Client: The target is a Moraxella transferrin-binding protein B C-lobe/N-lobe beta-barrel domain-containing protein: MPTTGTATYKGFATHVANGAISMPDANFTVDYGNKTVAGTIKAASGEVALAGTISGSQFSGSKNGVSTNGYFYGNNAAELGGTYKNTAGSVSGAYGAKK
The starting antibody Fv is: VH: QVQLQQSGAELVKPGASVKLSCKASGYNLTHQWMQWVKQRPGQGLEWIGEIFPKDGGANYNQKFKGKATLTVDTSSSTAYMQLSSLTSEDSAVYYCANIQLIGSYWGQGTTLTVSS VL: DVVMTQTPLSLPVSLGDQASISCRSSQSFPEWLLSLFLHWYLQKPGQSPKLLIYKGSDRASGVPDRFSGSGSGTDFTLKISRVEAEDLGVYFCSQNLQLPYTFGGGTKLEIK

Computed backbone of the complex, before any changes:
Amino acid sequence: MPTTGTATYKGFATHVANGAISMPDANFTVDYGNKTVAGTIKAASGEVALAGTISGSQFSGSKNGVSTNGYFYGNNAAELGGTYKNTAGSVSGAYGAKK
Amino acid sequence: QVQLQQSGAELVKPGASVKLSCKASGYNLTHQWMQWVKQRPGQGLEWIGEIFPKDGGANYNQKFKGKATLTVDTSSSTAYMQLSSLTSEDSAVYYCANIQLIGSYWGQGTTLTVSS
Amino acid sequence: DVVMTQTPLSLPVSLGDQASISCRSSQSFPEWLLSLFLHWYLQKPGQSPKLLIYKGSDRASGVPDRFSGSGSGTDFTLKISRVEAEDLGVYFCSQNLQLPYTFGGGTKLEIK
């Protein structure tokens, strides 16, 4: 895991909103020094903001009632992937992204 | 160390209900989805659904809506699955699991036998 | 639902043979996305499933390097380069990308 600097990751999600399935773009900004992950699921039904704190090679957190859990993969955290769900069950999905 | 300890085997009559339990240790249950999986003897695995313990929000496989009800008691770190209106088709081993991207942790399974 | 189709259903081998198990998704996704959520499990008799491979290709902790996963898109393969007696059991793939999560039907590895 990198310990300094920032990176952006670009990818996709499978997104479920009120039973409708789509595959929107998913973008992430990671600050390795501050141990933060910020993500955006660019769904036509409404963008979903994700926030997480890095612990080891994993990250988790919640923002606006949406929880996310994820993991970094590959050399120097080349990729990330994870899931997100709101507590009402009306919005959920899974994502993957690369630097 | 993550451990999922499931309740013991159940023998019940058709039409009854049963409540299976899964006690978690070695991780913070409140921030992790708990999944439930059915396996009939000699057959494959079916995902029943999942629950988020912090607030009890659940997602169900449509096949199991009305059959399974997922709940959780965060104070005891225990997840529950109630199965209602039991038939012989519900006879199976039921697993609780914490399925993550890079790992998965499974309970030992609970055998449910529905017999008249 | 995303259907995961495994072949073969039964795979008899001699000790030391190579074994190959296929898993195919009924739906396509962006090239690498499904692989991030593709697991392979071994379930030995009387035990719960045990994770062998995650991300389609990465070995879980403690899994011998004779196990390898590969594939992309809709087609994934688990290979065992040299089968040992402890490898007996049923192998399942799973996709944890799209609800409901689904498992392959299983491949029983049998020693001749």
């Amino acid at each position: 895991m990198p310990t300094t600097g920032t990176a952006t990751y670009k990818g996709f999600a499978t997104h479920v909103a009120n039973g409708a399935i789509s595959m929107p773009d998913a973008n992430f900004t990671v600050d390795y020094g501050n141990k933060t992950v910020a993500g955006t699921i660019k769904a036509a039904s409404g963008e979903v903001a994700l926030a997480g704190t890095i612990s080891g090679s994993q990250f988790s957190g919640s923002k606006n009632g949406v929880s996310t859990n994820g993991y970094f993969y590959g050399n120097n955290a080349a990729e990330l992937g994870g899931t997100y769900k709101n507590t009402a069950g009306s919005v959920s999905g899974a994502y993957g992204a690369k630097k | 160390q993550v451990q999922l300890q499931q309740s013991g085997a159940e023998l019940v009559k058709p039409g009854a209900s049963v409540k299976l339990s899964c006690k978690a240790s070695g991780y913070n249950l409140t921030h992790q989805w708990m999944q439930w999986v059915k396996q009939r003897p000699g057959q494959g695995l079916e995902w029943i659904g999942e629950i988020f313990p912090k607030d009890g929000g659940a997602n169900y496989n449509q096949k199991f809506k009305g059959k399974a009800t997922l709940t959780v008691d965060t104070s005891s770190s225990t997840a529950y699955m109630q199965l209602s209106s039991l038939t012989s088709e519900d006879s199976a081993v039921y697993y609780c699991a914490n399925i993550q991207l890079i790992g998965s942790y499974w309970g030992q399974g609970t055998t449910l036998t529905v017999s008249s | 639902d995303v259907v995961m189709t495994q072949t073969p259903l039964s795979l008899p081998v001699s000790l030391g043979d190579q074994a190959s198990i296929s898993c195919r998704s009924s739906q396509s996704f962006p090239e690498w996305l499904l692989s991030l959520f593709l697991h392979w499990y071994l379930q030995k008799p009387g035990q719960s499933p045990k994770l062998l491979i995650y991300k389609g290709s990465d070995r879980a902790s403690g899994v011998p390097d004779r196990f390898s996963g590969s594939g992309s898109g809709t087609d994934f393969t688990l290979k065992i380069s040299r089968v040992e007696a402890e490898d007996l059991g049923v192998y399942f793939c799973s996709q944890n990308l799209q609800l409901p999560y689904t498992f392959g039907g299983g491949t029983k590895l049998e020693i001749k």

Consultant: All structures here are modeled, so every effect on binding is a prediction, not a measurement.

Client: Numbering sequentially along the heavy (H:) and light (L:) chains, what about H:Gly57→Arg with L:Gln98→Lys? The glycine grazes target Thr87, and the glutamine rests on target Ile21.

Consultant: This mutant underperforms in silico, so the starting design remains the parent. No reliable pose emerges. A charge beside hydrophobic Ile21 may be unwelcome, but either mutation could be responsible.

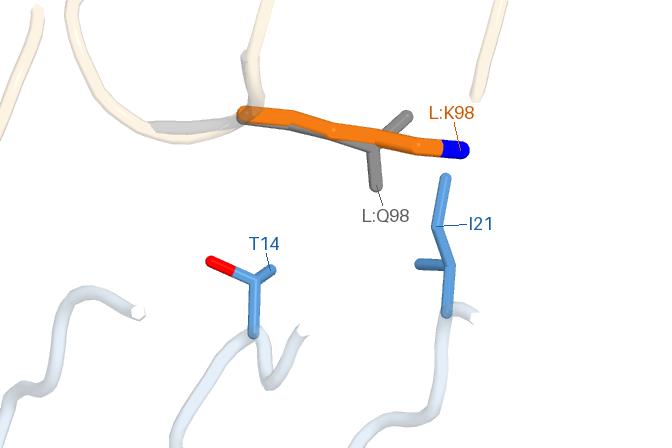
L:Gln98→Lys overlaid on the parent's pose near target Thr14 and Ile21, with the old side chain gray, the new one orange and the target blue. In every panel, a dashed line is a polar contact in that particular model; a bond that most other predictions lack is treated as absent in the text.

Client: H:Ile102 lies against target Tyr71 and Tyr73. How does H:Ile102→Leu fare?

Consultant: Predicted affinity falls, and the placement becomes uncertain. Leucine is similarly hydrophobic, so isoleucine's branching near the backbone may be what fits these rings.

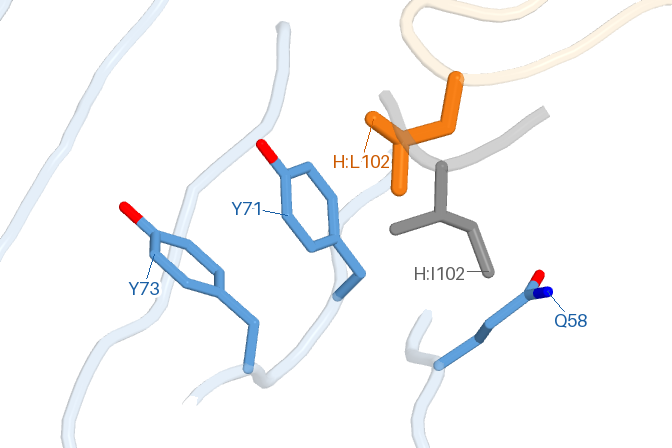
H:Ile102→Leu with target Gln58, Tyr71 and Tyr73.

Client: And H:Phe52→Leu, where the ring contacts target Ser67?

Consultant: Predicted affinity rises sharply, making this the parent. Leucine only brushes Ser67, but H:Gln32 gains a hydrogen bond to target Asn69, L:Tyr101 gains one to target Lys85, and L:Leu33 meets target Ala13. Light-chain contacts with target Met23 and Tyr95 are lost. Removing the ring probably lets the Fv settle differently.

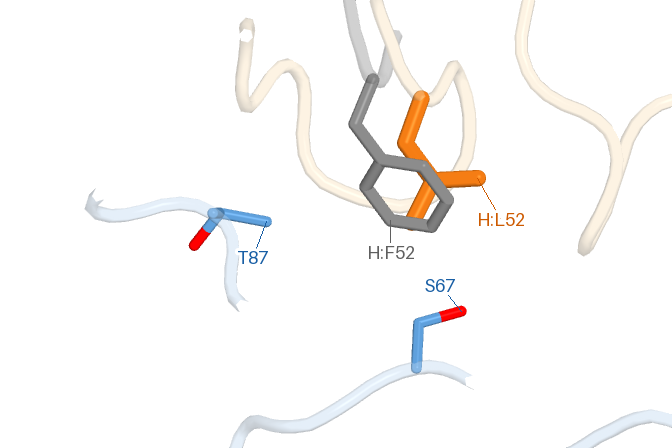
H:Phe52→Leu with target Ser67 and Thr87.

Client: In this parent, H:Leu101 sits on target Tyr71. What does H:Leu101→Tyr do?

Consultant: It is computed to be strongly unfavorable. The tyrosine contacts target Gln58 instead. Despite new contacts elsewhere, H:Gln100 loses its hydrogen bond to Tyr71, and H:Ile102 leaves target Tyr73. The rigid ring seems unable to use leucine's space.

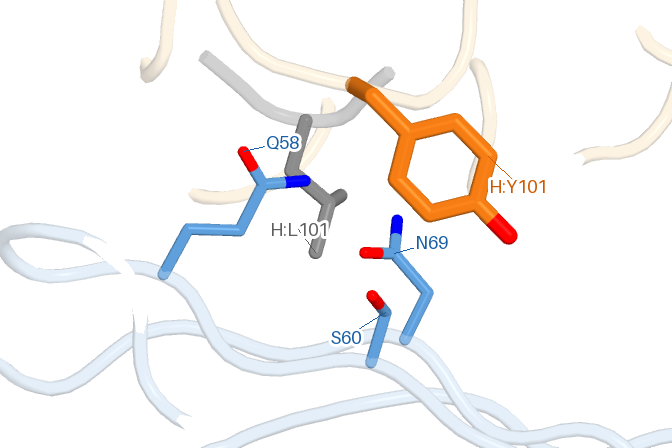
H:Leu101→Tyr near target Gln58, Ser60 and Asn69, with the parent overlaid on the mutant's pose.

Client: What about L:Phe37→Tyr? That ring covers target Gly82, Thr83 and Ala94.

Consultant: The mutant underperforms badly in silico and has no dependable pose. Small target residues let a ring lie close to the strands, perhaps leaving neither room nor a partner for an added hydroxyl.

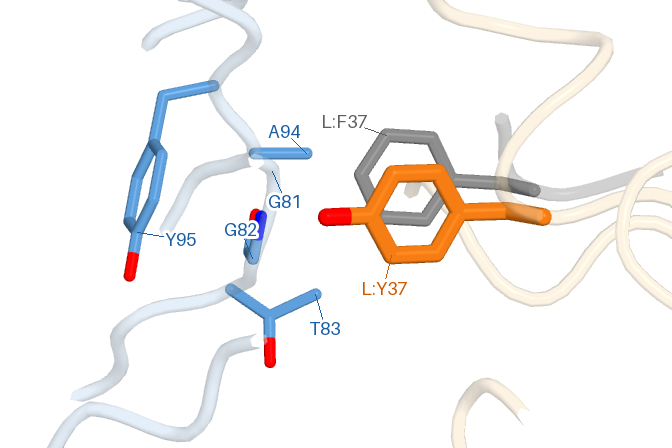
L:Phe37→Tyr with target Gly82, Thr83, Ala94 and Tyr95.

Client: Take L:Leu33→Lys with L:Tyr101→His. The leucine touches target Ala13 and Tyr95, while the tyrosine hydrogen-bonds to target Lys85.

Consultant: Predicted affinity falls steeply, and the complex cannot be modeled with confidence. Lysine puts charge on a nonpolar patch, and the shorter histidine may miss Lys85. Their effects cannot be separated.

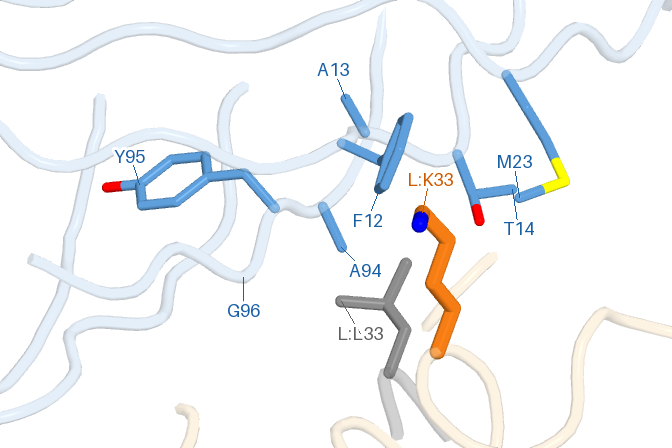
L:Leu33→Lys with target Phe12, Ala13 and Tyr95.

Client: Back at the leucine on target Tyr71, how about H:Leu101→Phe?

Consultant: That is computed to be highly unfavorable, with no trustworthy pose. Since tyrosine also fares poorly, the likely trouble is ring bulk rather than the hydroxyl.

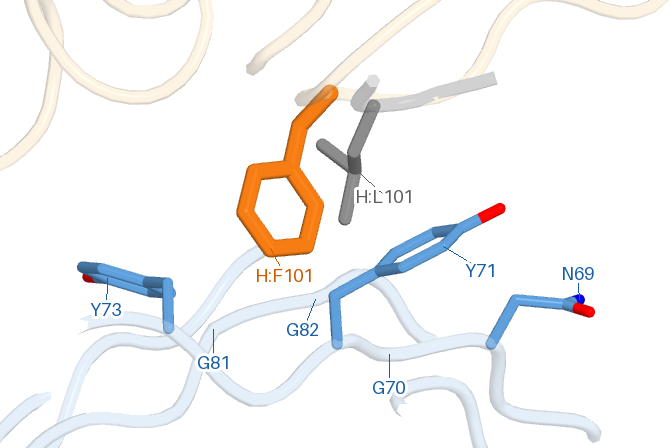
H:Leu101→Phe with target Tyr71, Tyr73, Gly81 and Gly82.

Client: And L:Phe37→Lys, over target Gly82, Thr83 and Ala94?

Consultant: Here predicted affinity drops a long way, and the binding geometry is unresolved. Lysine gives up the flat surface and would bury a charge. Together with the tyrosine result, this suggests a snug site that dislikes polar groups.

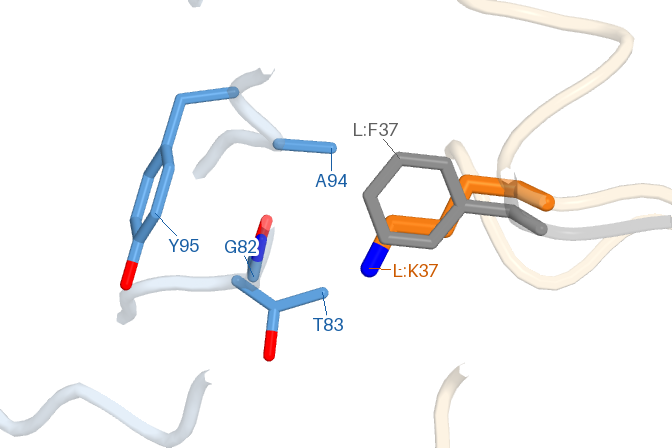
L:Phe37→Lys with target Gly82, Thr83, Ala94 and Tyr95.

Client: What happens with L:Leu97→Ile plus L:Gln98→Leu? The leucine contacts target Thr14 and Ala94, and the glutamine now touches target Val16.

Consultant: The pair outperforms in silico and becomes the parent. L:Ile97 stays against Thr14 and adds a backbone hydrogen bond to it, while L:Leu98 lies on Thr14 and target Ile21. L:Phe29 regains target Met23, and L:Trp32 meets target Phe12. More nonpolar surface plausibly suits this patch, though neither mutation can take the credit alone.

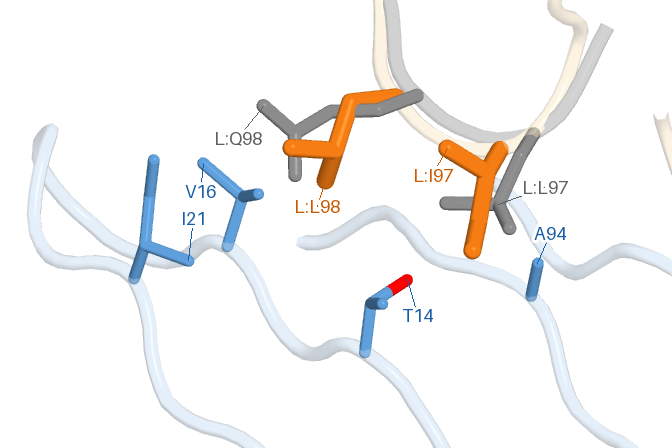
L:Leu97→Ile and L:Gln98→Leu with target Thr14, Val16, Ile21 and Ala94.

Client: L:Pro30 nestles against target Phe12 and Met23. What of L:Pro30→Gln?

Consultant: It is computed to be unfavorable. Glutamine keeps both contacts, but L:Trp32 loses target Ala97, and the backbone bond from L:Ile97 to target Thr14 disappears. Proline's rigidity may help position the loop and its neighbors.

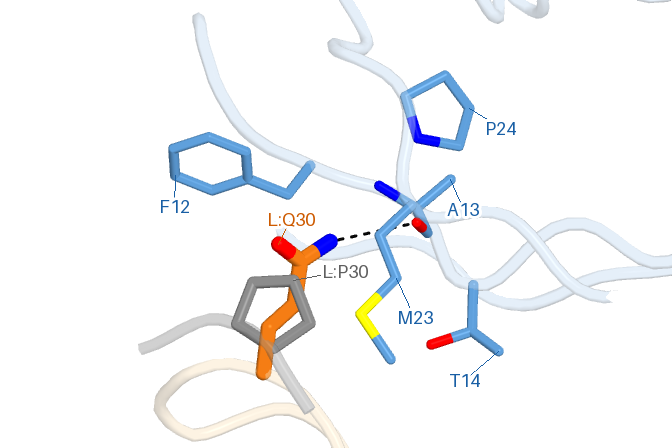
L:Pro30→Gln with target Phe12, Thr14 and Met23.

Client: How about L:Phe29→Gln with L:Leu36→Phe? The phenylalanine rests on target Thr14 and Met23, the leucine on target Tyr73.

Consultant: This mutant underperforms by a wide margin in silico. L:Gln29 makes no lasting contact, and L:Pro30 and L:Glu31 both leave target Phe12. L:Phe36 keeps Tyr73 and adds target Gly81. Losing a hydrophobic anchor may loosen the loop, although the added ring could also displace it.

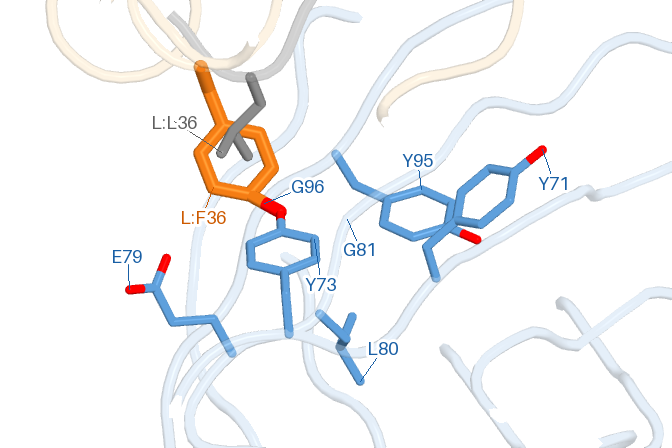
L:Leu36→Phe with target Tyr71, Tyr73 and Gly81.

Client: H:Leu101 currently touches target Tyr71 and Gly82. What does H:Leu101→Met give?

Consultant: Predicted affinity rises, and the methionine is carried into the new parent. It spans target Tyr71, Tyr73 and Gly81, although L:Trp32 loses target Ala97. A flexible, unbranched chain can probably follow a surface that the rigid rings cannot.

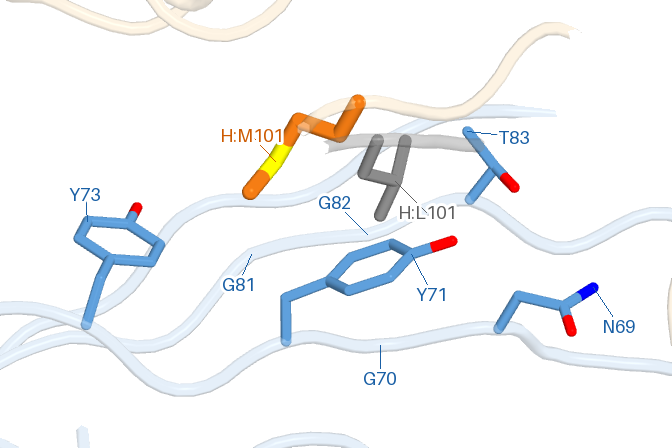
H:Leu101→Met with target Tyr71, Tyr73, Gly81 and Gly82.

Client: And H:Asp55→Ser? The aspartate presses against target Thr87 and hydrogen-bonds to it.

Consultant: Predicted affinity is essentially unchanged, so the parent stays. Serine hardly reaches Thr87. The aspartate's bond may be worth little because water can satisfy the same groups.

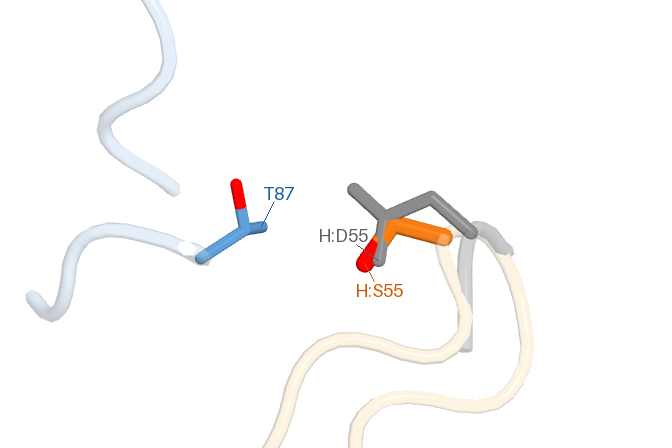
H:Asp55→Ser with target Thr87.

Client: L:Leu36 and L:Lys55 both lean on target Tyr73. What about L:Leu36→Tyr with L:Lys55→Asp?

Consultant: Together they are computed to be very unfavorable, and no convincing pose results. The ring may crowd the site, while aspartate could repel target Glu79, the lysine's salt-bridge partner in the starting design. Neither explanation is tested alone.

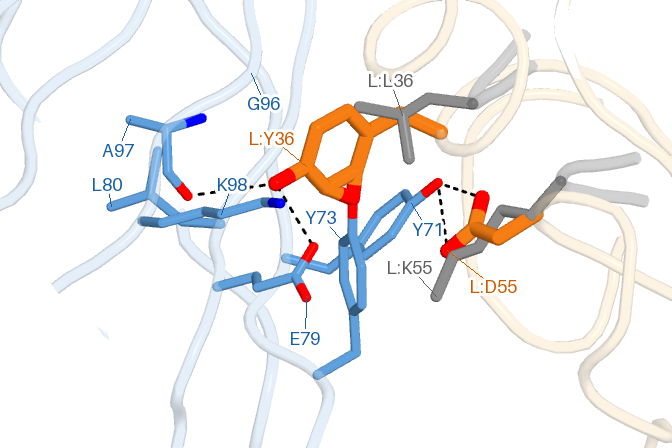
L:Leu36→Tyr and L:Lys55→Asp with target Tyr71, Tyr73 and Glu79.

Client: What about H:Lys54→Pro with H:Gly57→Asn? The lysine skims target Ser62, and the glycine skims target Thr87.

Consultant: Predicted affinity falls heavily. H:Pro54 has no stable contact. H:Asn57 settles against Thr87, but H:Asp55 loses its hold there, and H:Gln100 loses its bond to target Tyr71. Adding proline or removing glycine could each distort this loop.

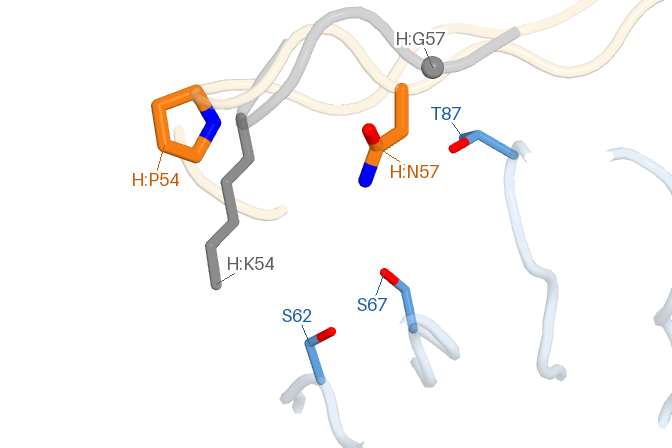
H:Lys54→Pro and H:Gly57→Asn with target Ser62, Ser67 and Thr87.

Client: Which design comes out best overall?

Consultant: The one carrying H:Phe52→Leu, L:Leu97→Ile, L:Gln98→Leu and H:Leu101→Met. It far outperforms the start in silico, with a confidently modeled interface: VH: QVQLQQSGAELVKPGASVKLSCKASGYNLTHQWMQWVKQRPGQGLEWIGEILPKDGGANYNQKFKGKATLTVDTSSSTAYMQLSSLTSEDSAVYYCANIQMIGSYWGQGTTLTVSS VL: DVVMTQTPLSLPVSLGDQASISCRSSQSFPEWLLSLFLHWYLQKPGQSPKLLIYKGSDRASGVPDRFSGSGSGTDFTLKISRVEAEDLGVYFCSQNILLPYTFGGGTKLEIK

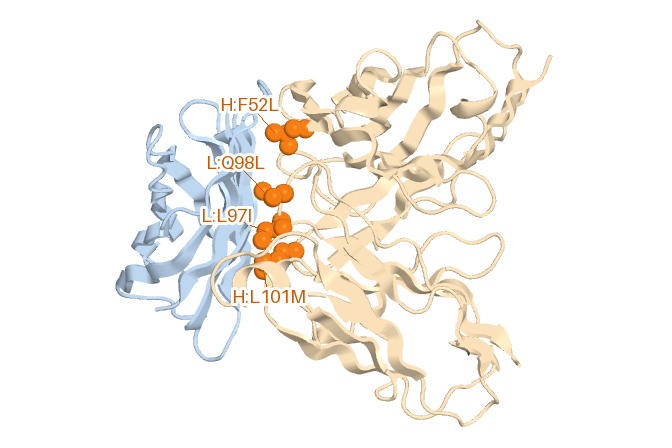
The final complex, with the target pale blue, the binder pale orange and the changed side chains as orange spheres.

Client: So what does this target want from a binder?

Consultant: The predictions favor closely fitted nonpolar side chains across its strands. Target Tyr71 and Tyr73 suit flexible H:Met101, with branched H:Ile102 beside it on Tyr71. The patch at target Gly82, Thr83 and Ala94 prefers the plain ring of L:Phe37. Target Phe12, Ala13 and Met23 are covered by L:Phe29, rigid L:Pro30, L:Trp32 and L:Leu33, while target Thr14 and Ile21 suit the aliphatic pair L:Ile97 and L:Leu98. At H:52, leucine is strongly favored over phenylalanine.

The final model also keeps polar links from H:Glu50 and L:Tyr101 to target Lys85, and from H:Gln100 to target Tyr71, whereas the H:Asp55 bond looks dispensable. The predictions argue against rings at H:101, a hydroxyl or charge at L:37, leucine at H:102 and glutamine at L:30. More tentatively, because these changes appear only in pairs, they discourage rings at L:36, replacing H:Gly57, and new charges on the nonpolar patches.